# Antibody Fv variants against the RNA-binding protein KhpA

Target, KhpA from Actinomycetes: MLAQAVEHLIKNIVDFPDDVSVRSHENARGELLRVRVNPEDIGRVIGRNGRTANAVRTVAQAISDHKIRVDIMDVRR

Starting Fv: VH: EVQLVQSGAEVKKPGSSVKVSCKASGGTFSNSAFSWVRQAPGQGLEWMGGIYLIYDDTNYAQKFQGRVTITADESTSTAYMELSSLRSEDTAVYYCARAEGGSGSGFILPPSWGQGTLVTVSS VL: NFMLTQPHSVSESPGKTVTISCTRSSGSILDDYIYWYQQRPGSAPTTVIYRQTERPSGVPDRFSGSIDSSSNSASLTISGLKTEDEADYYCQSVDTFNDRFVFGGGTKLTVL

The two are predicted to dock like this:
Amino acid sequence: MLAQAVEHLIKNIVDFPDDVSVRSHENARGELLRVRVNPEDIGRVIGRNGRTANAVRTVAQAISDHKIRVDIMDVRR
Amino acid sequence: EVQLVQSGAEVKKPGSSVKVSCKASGGTFSNSAFSWVRQAPGQGLEWMGGIYLIYDDTNYAQKFQGRVTITADESTSTAYMELSSLRSEDTAVYYCARAEGGSGSGFILPPSWGQGTLVTVSS
Amino acid sequence: NFMLTQPHSVSESPGKTVTISCTRSSGSILDDYIYWYQQRPGSAPTTVIYRQTERPSGVPDRFSGSIDSSSNSASLTISGLKTEDEADYYCQSVDTFNDRFVFGGGTKLTVL
């Protein structure tokens, strides 16, 4: 599953892997992966100038046969 | 640190088109999302659509589908919004807003706003 | 699709505290980021709160944002009100499933 692959990738980047969730959604524009991370990890997952997030998107797109979008958000309570 | 400068005010006749520019300085242009938001006199903010540059992907509000075209030119760091078949109710201030952070539909950094462009449609 | 509902207007005296609500009609307020914009008359909007609770550089700490999941709402709180705070305030979120931005209707704050 693409969502599980992205989840494993993100868990290896962050300090709080148990707070990582990735859920897949389909809409008219393709598959959307909603990534949620601990607030203390959001900066690490995005990376300087968005470079880490873009690398994640590139990998997800490379292993997919359709359009993929990755939405990354920290969970605040 | 990101600044957005929009093109000047325009007066248009019904049935014509307008193209508003939004030049960005600072930040990483290709890692940006630009939204176009308009405000009719005395009214609230109305989202028209946006462009997500990482995917070279656009989305438009249903109300404007078929009349609006949003584009970007990386070489000039400029986003554009073109609205066709203008009517008097299209008289508004048109804003661009830019966000960076690469979070897809969400933004990690605070959005920046352009100064606005008044478009007046009069018969 | 969801809507964000704000009170049309609020008023309060200088030095006091005001809270402006932003209620999400469907789905959880926790699903997507909330942003707050201030718009003074004749001016472009400026961001006063992003990511629920964060203040951009230069925004006074008397501006604060909060989320209440039980009422499915976000709030902008302005303490120590000044006459310069008189403005329109908009909340904004993202409908991730439909890839569209959602604005609240705006709240006119009058400082009397």

The site spans KhpA's strands, adjoining loops and a helical surface. It is rich in arginine, with nonpolar patches at Leu32, Ile42, Ile46 and Met73 and acidic groups at Asp71 and Asp74. Binder residues are marked HC (heavy chain) or LC (light chain), and unmarked residues are KhpA's. Numbering is sequential along each chain.

All structures and effects on binding are computational predictions, not measurements. Each design is compared with the parent sequence, the best so far, and its swaps carry forward only where stated.

## Design 1

Carrying HC N59R and LC E54Q, the binder forms a weaker predicted interaction than the parent sequence. HC Asn59 in CDR-H2 rests against Arg29, and arginine there puts positive charge beside Arg29 and Arg69. The CDR-L2 swap removes a salt bridge to Arg76. Either change could be responsible.

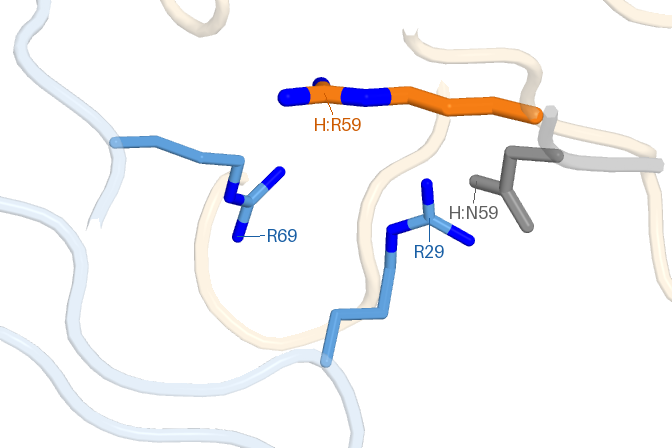
HC N59R near Arg29 and Arg69, with the old side chain gray, the new one orange and target residues blue. Here and below, any dashes link polar atoms that lie close in one sampled model; some don't hold up in repeat predictions, and the text doesn't count them.

## Design 2

The HC T28A, LC L30P variant is predicted to bind about as well as the parent sequence. HC Ala28 settles against Asn49, while LC Pro30 only grazes Met73. Both original CDR1 residues make marginal contacts, which may explain the tolerance.

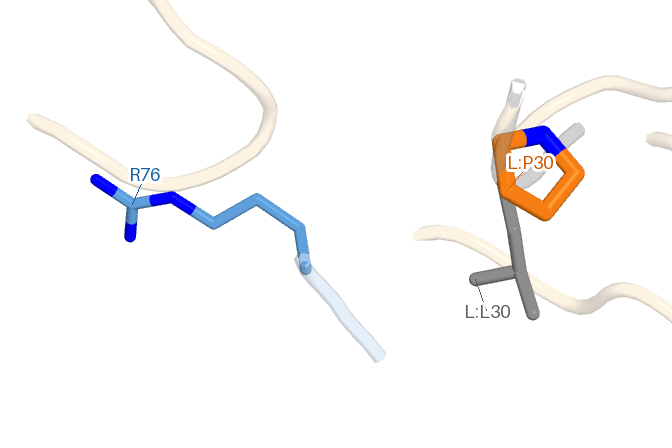
LC L30P near Arg76.

## Design 3

With HC N31D and HC I108S, modelled binding drops. HC residue 31 trades a hydrogen bond to the Asn49 backbone for one to Asn54. In CDR-H3, the small, polar serine gives up isoleucine's packing against Ile42 and Ile46, a plausible cost.

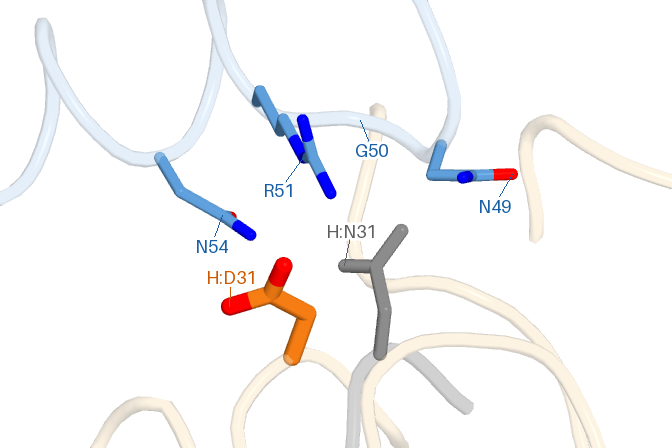
HC N31D with Asn49, Arg51 and Asn54.

## Design 4

The binder bearing HC T58A and LC T96V is predicted to engage KhpA more tightly than the parent sequence does. HC residue 58 loses its backbone hydrogen bond to Arg29. In CDR-L3, valine replaces threonine's hydroxyl with a methyl and shifts from Arg34 to Leu32 and Asp71. A nonpolar partner may suit Leu32, though neither swap is tested alone. Both carry forward.

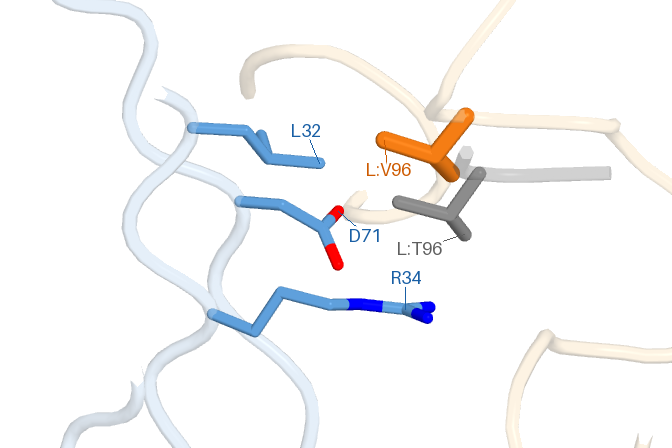
LC T96V with Leu32, Arg34 and Asp71.

## Design 5

Carrying HC G106W and LC T53F, the binder roughly matches the parent sequence in computed affinity. Tryptophan lies against Ile46 and Ile72 but forfeits glycine's backbone hydrogen bond to Asp71. Phenylalanine reaches Arg76 and Arg77. The added aromatic surface brings no clear net gain.

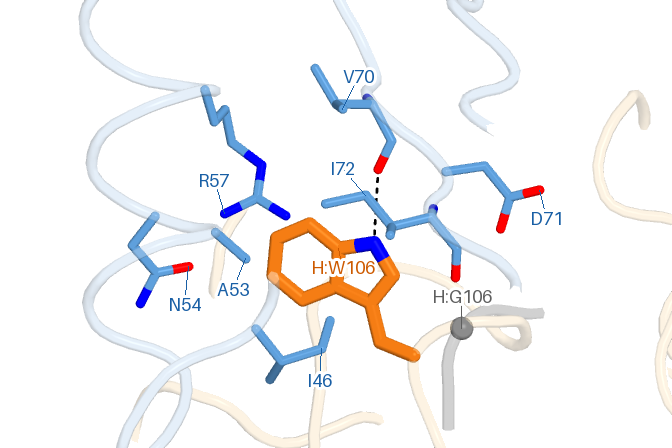
HC G106W with Ile46, Asp71 and Ile72.

## Design 6

The HC N59Y, LC D31E, LC R51D variant is a weaker predicted binder than the parent sequence. HC Tyr59 leans on Arg29, and LC Glu31 adds salt bridges to Arg34 and Arg36. However, reversing the charge of LC Arg51 breaks its bridge to Asp74. The contacts alone do not explain why the balance is unfavorable.

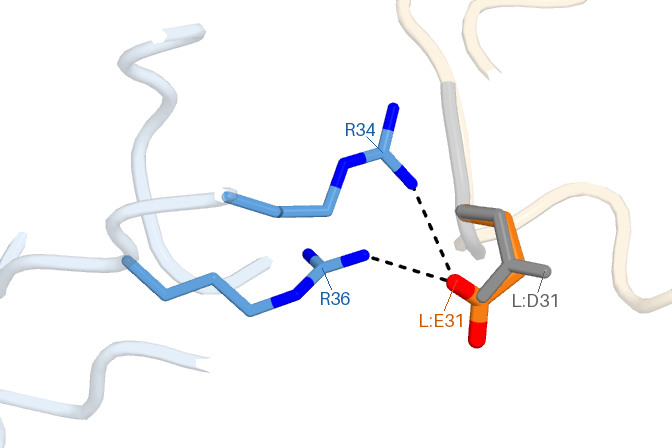
LC D31E beside Arg34 and Arg36.

## Design 7

With HC Y55W and LC E54N, predicted binding falls. Tryptophan still lies against Arg57 and Arg69, but loses tyrosine's hydrogen bonds to Arg57 and the Val70 backbone, and neighboring HC Ile54 leaves Arg57. The larger ring may fit poorly, although neutral LC Asn54 also gives up the Arg76 salt bridge.

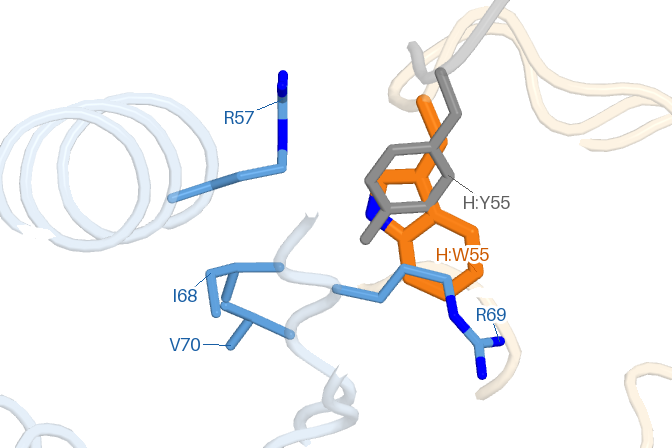
HC Y55W with Arg57, Arg69 and Val70.

## Design 8

The binder bearing LC Y33R and LC E54D is expected to hold KhpA less tightly than the parent sequence does. LC Tyr33 in CDR-L1 covers Met73 and Asp74, hydrogen-bonding to the latter's backbone and side chain. Arginine turns instead to Asp71 and Ile72, while HC Ser105 loses its bonds to Asp71 and LC Arg51 its bridge to Asp74. LC Asp54 retains the Arg76 bridge, so the tyrosine swap is the likelier cause.

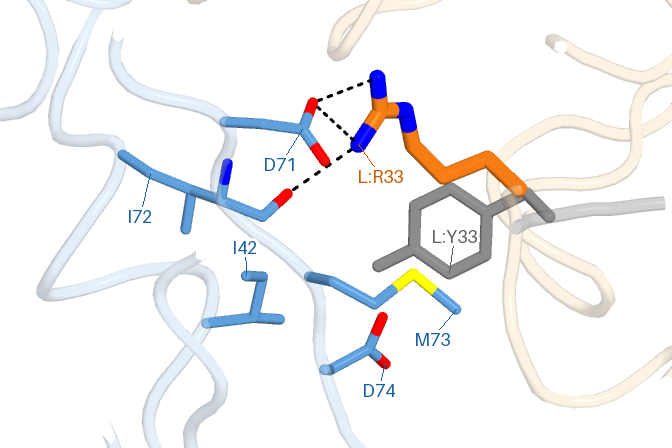
LC Y33R with Asp71, Ile72, Met73 and Asp74.

## Design 9

Carrying LC V96E and LC F97E, the binder forms a weaker modelled interaction than the parent sequence. LC Glu96 brings negative charge close to Asp71, and LC Glu97 loses the aromatic contact with His25. Despite the nearby arginines, this part of CDR-L3 appears to prefer nonpolar side chains.

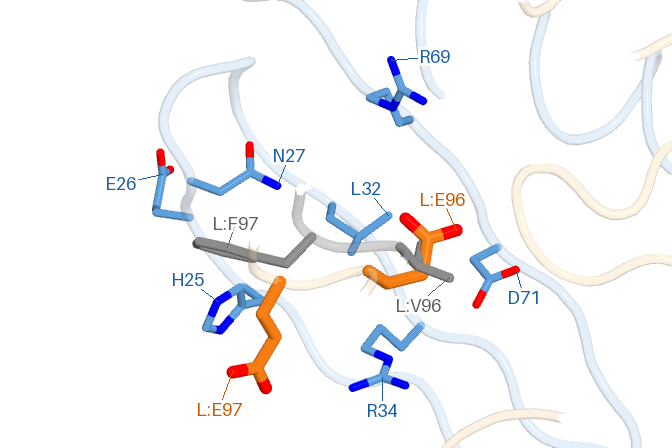
LC V96E and LC F97E with His25, Leu32 and Asp71.

## Design 10

The HC N59P, LC Q52Y variant is a stronger predicted binder than the parent sequence. HC residue 59 stays at the fringe of Arg29. Where LC Gln52 only brushes Met73, tyrosine lies against both Met73 and Arg76. CDR-L2 also exchanges its salt bridges to Asp74 and Arg76 for hydrogen bonds to Arg76, and the charge of LC Arg51 no longer crowds that residue. This suggests a light-chain benefit without isolating it. Both swaps carry forward.

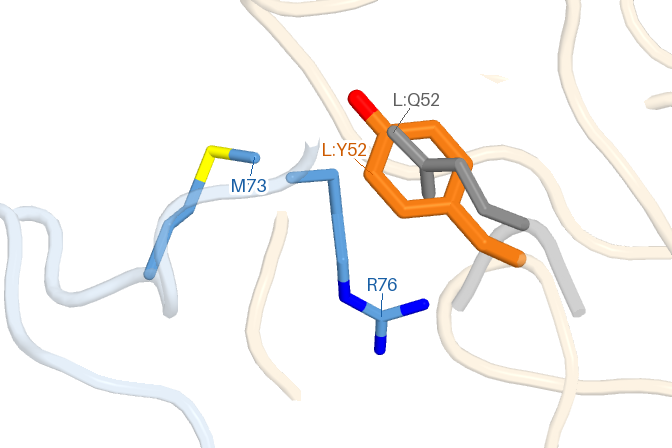
LC Q52Y with Met73 and Arg76.

## Design 11

With HC D57Q and LC Y33D, computed binding drops sharply. Neutral HC Gln57 loses the salt bridges to Arg29 and Lys67. LC Asp33 keeps only a faint contact with Met73 and none with Asp74, probably being too short and unfavorably charged to replace tyrosine.

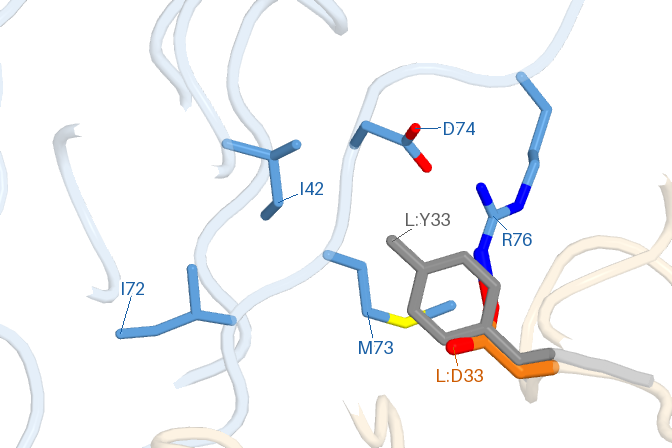
LC Y33D near Met73 and Asp74.

## Design 12

The binder bearing LC Y52E and LC E54P is predicted to engage KhpA far less tightly than the parent sequence does. LC Glu52 gains a salt bridge to Arg76 but leaves Met73, and the hydrogen bonds from LC Arg51 and LC Thr53 to Arg76 disappear. The missing ring, or proline's constraint on the loop, could account for this.

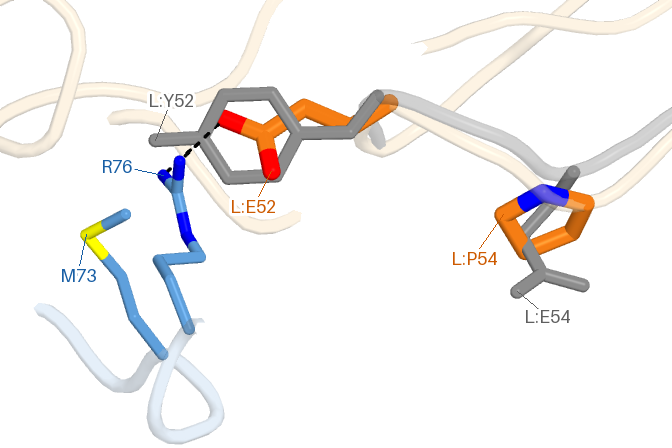
LC Y52E and LC E54P with Met73 and Arg76.

## Design 13

Carrying HC I108H, LC Y33W and LC R51E, the binder has lower predicted affinity than the parent sequence. HC residue 108 moves from Ile46 to Ile42. Tryptophan preserves the packing against Met73 and Asp74 but not the hydrogen bonds, and LC Glu51 loses the backbone bond to Arg76. An aromatic ring alone may be insufficient at LC position 33.

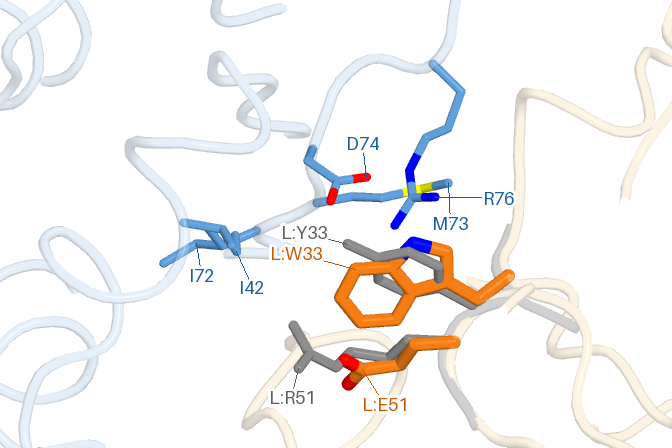
LC Y33W and LC R51E with Met73, Asp74 and Arg76.

## Design 14

The LC Y33R, LC R51L variant is modelled as a far weaker binder than the parent sequence. LC Arg33 again abandons Asp74 for Asp71, LC Leu51 loses the backbone bond to Arg76, and LC Tyr52 slips off Met73. New heavy-chain contacts with Arg29, Arg57 and Asp71 apparently cannot compensate.

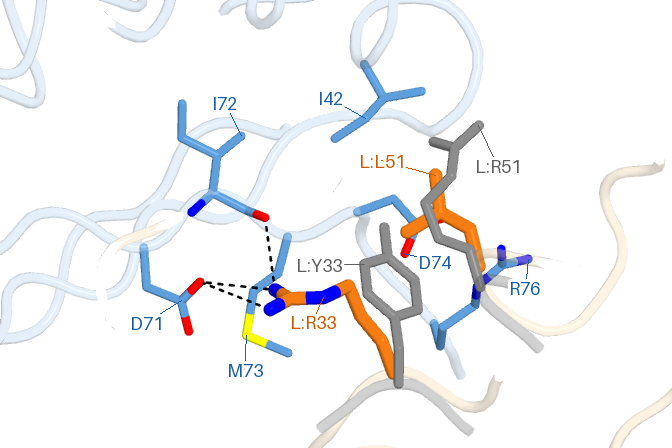
LC Y33R and LC R51L with Asp71, Asp74 and Arg76.

## Design 15

With HC I54Q and LC F97L, predicted binding holds about steady. HC Gln54 replaces packing against Asn54 with a hydrogen bond. LC Leu97 keeps the His25 contact and the backbone bond to Asn27, suggesting that an aliphatic side chain can stand in for the ring.

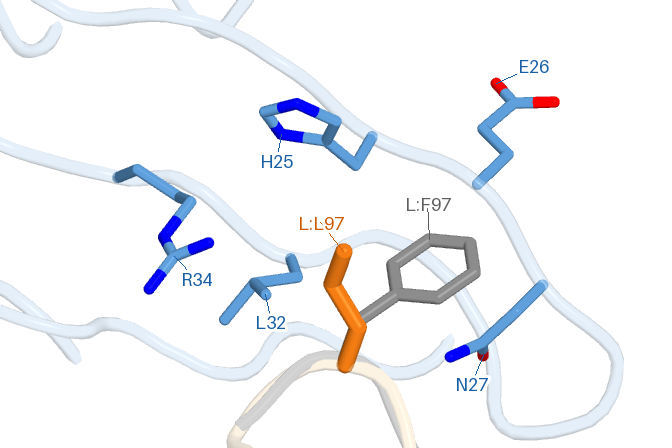
LC F97L with His25, Glu26 and Asn27.

## Design 16

The binder bearing HC I54P, HC G102Q and LC Y33K is expected to engage KhpA far less tightly than the parent sequence does. The swaps alter residues facing Asn54, Arg57 and Asp74, respectively. The complex cannot be placed reliably, so no new contacts can explain the loss.

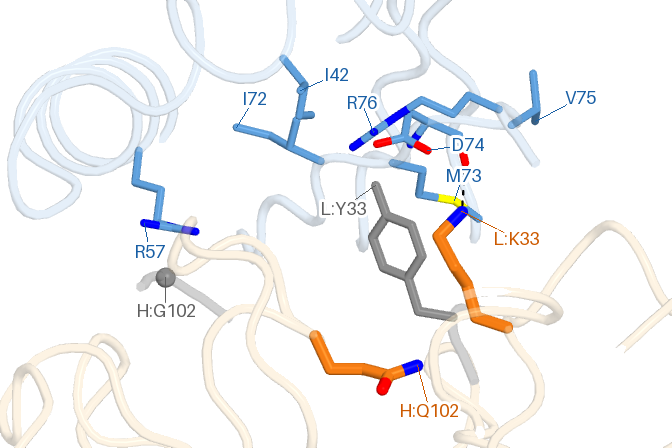
LC Y33K and HC G102Q with Arg57, Met73 and Asp74.

## Design 17

Carrying HC I54T, HC Y55A and LC D99Q, the binder forms a stronger predicted interaction than the parent sequence. HC Thr54 stays against Asn54. HC Ala55 sheds tyrosine's contacts and makes a backbone hydrogen bond to Lys67, while HC Ser103 settles against Arg57. LC Gln99 replaces salt bridges to Arg29 and Arg69 with packing on both and a hydrogen bond to Arg29. These trades do not clearly explain the gain. All three swaps are kept.

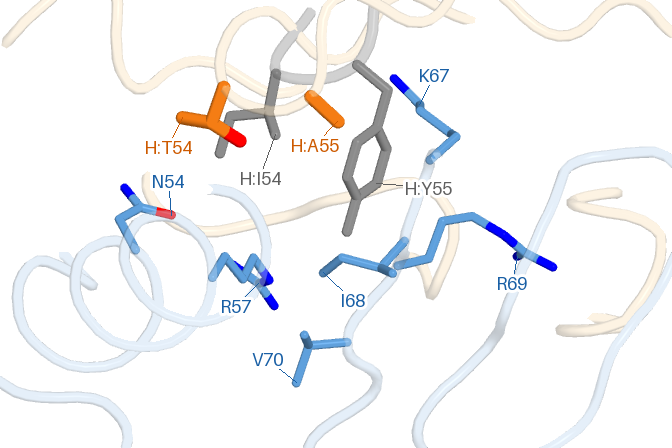
HC Y55A and HC I54T with Asn54, Arg57 and Lys67.

## What KhpA wants from a binder

Design 17 is the best overall, with far stronger predicted binding than the start: VH: EVQLVQSGAEVKKPGSSVKVSCKASGGTFSNSAFSWVRQAPGQGLEWMGGIYLTADDAPYAQKFQGRVTITADESTSTAYMELSSLRSEDTAVYYCARAEGGSGSGFILPPSWGQGTLVTVSS VL: NFMLTQPHSVSESPGKTVTISCTRSSGSILDDYIYWYQQRPGSAPTTVIYRYTERPSGVPDRFSGSIDSSSNSASLTISGLKTEDEADYYCQSVDVFNQRFVFGGGTKLTVL

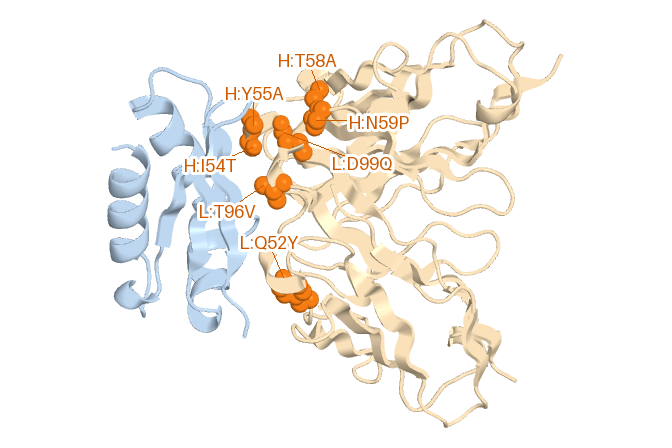
The final complex, with KhpA pale blue, the binder pale orange and side chains that differ from the start as orange spheres.

The predictions favor a light chain that covers Met73, Asp74 and Arg76. LC Tyr33 supplies both a ring and hydrogen bonds, and every design replacing it fares worse, though always alongside other swaps. Tyrosine is also favored at LC 52, with LC Arg51 and LC Thr53 hydrogen-bonding to Arg76.

Nonpolar side chains appear to suit the other patches: valine at LC 96 against Leu32, phenylalanine or leucine at LC 97 against His25, and isoleucine at HC 108 against Ile46. The best design retains salt bridges from HC Asp57 to Arg29 and LC Asp32 to Arg34, while HC 55 can be small and LC 99 neutral.

The predictions argue against arginine at HC 59, charged residues at LC 33, and acids at LC 51, 52, 96 and 97, although these swaps are seen only in combination. Even on this arginine-rich surface, they favor preserving packing and hydrogen bonds over simply adding negative charge.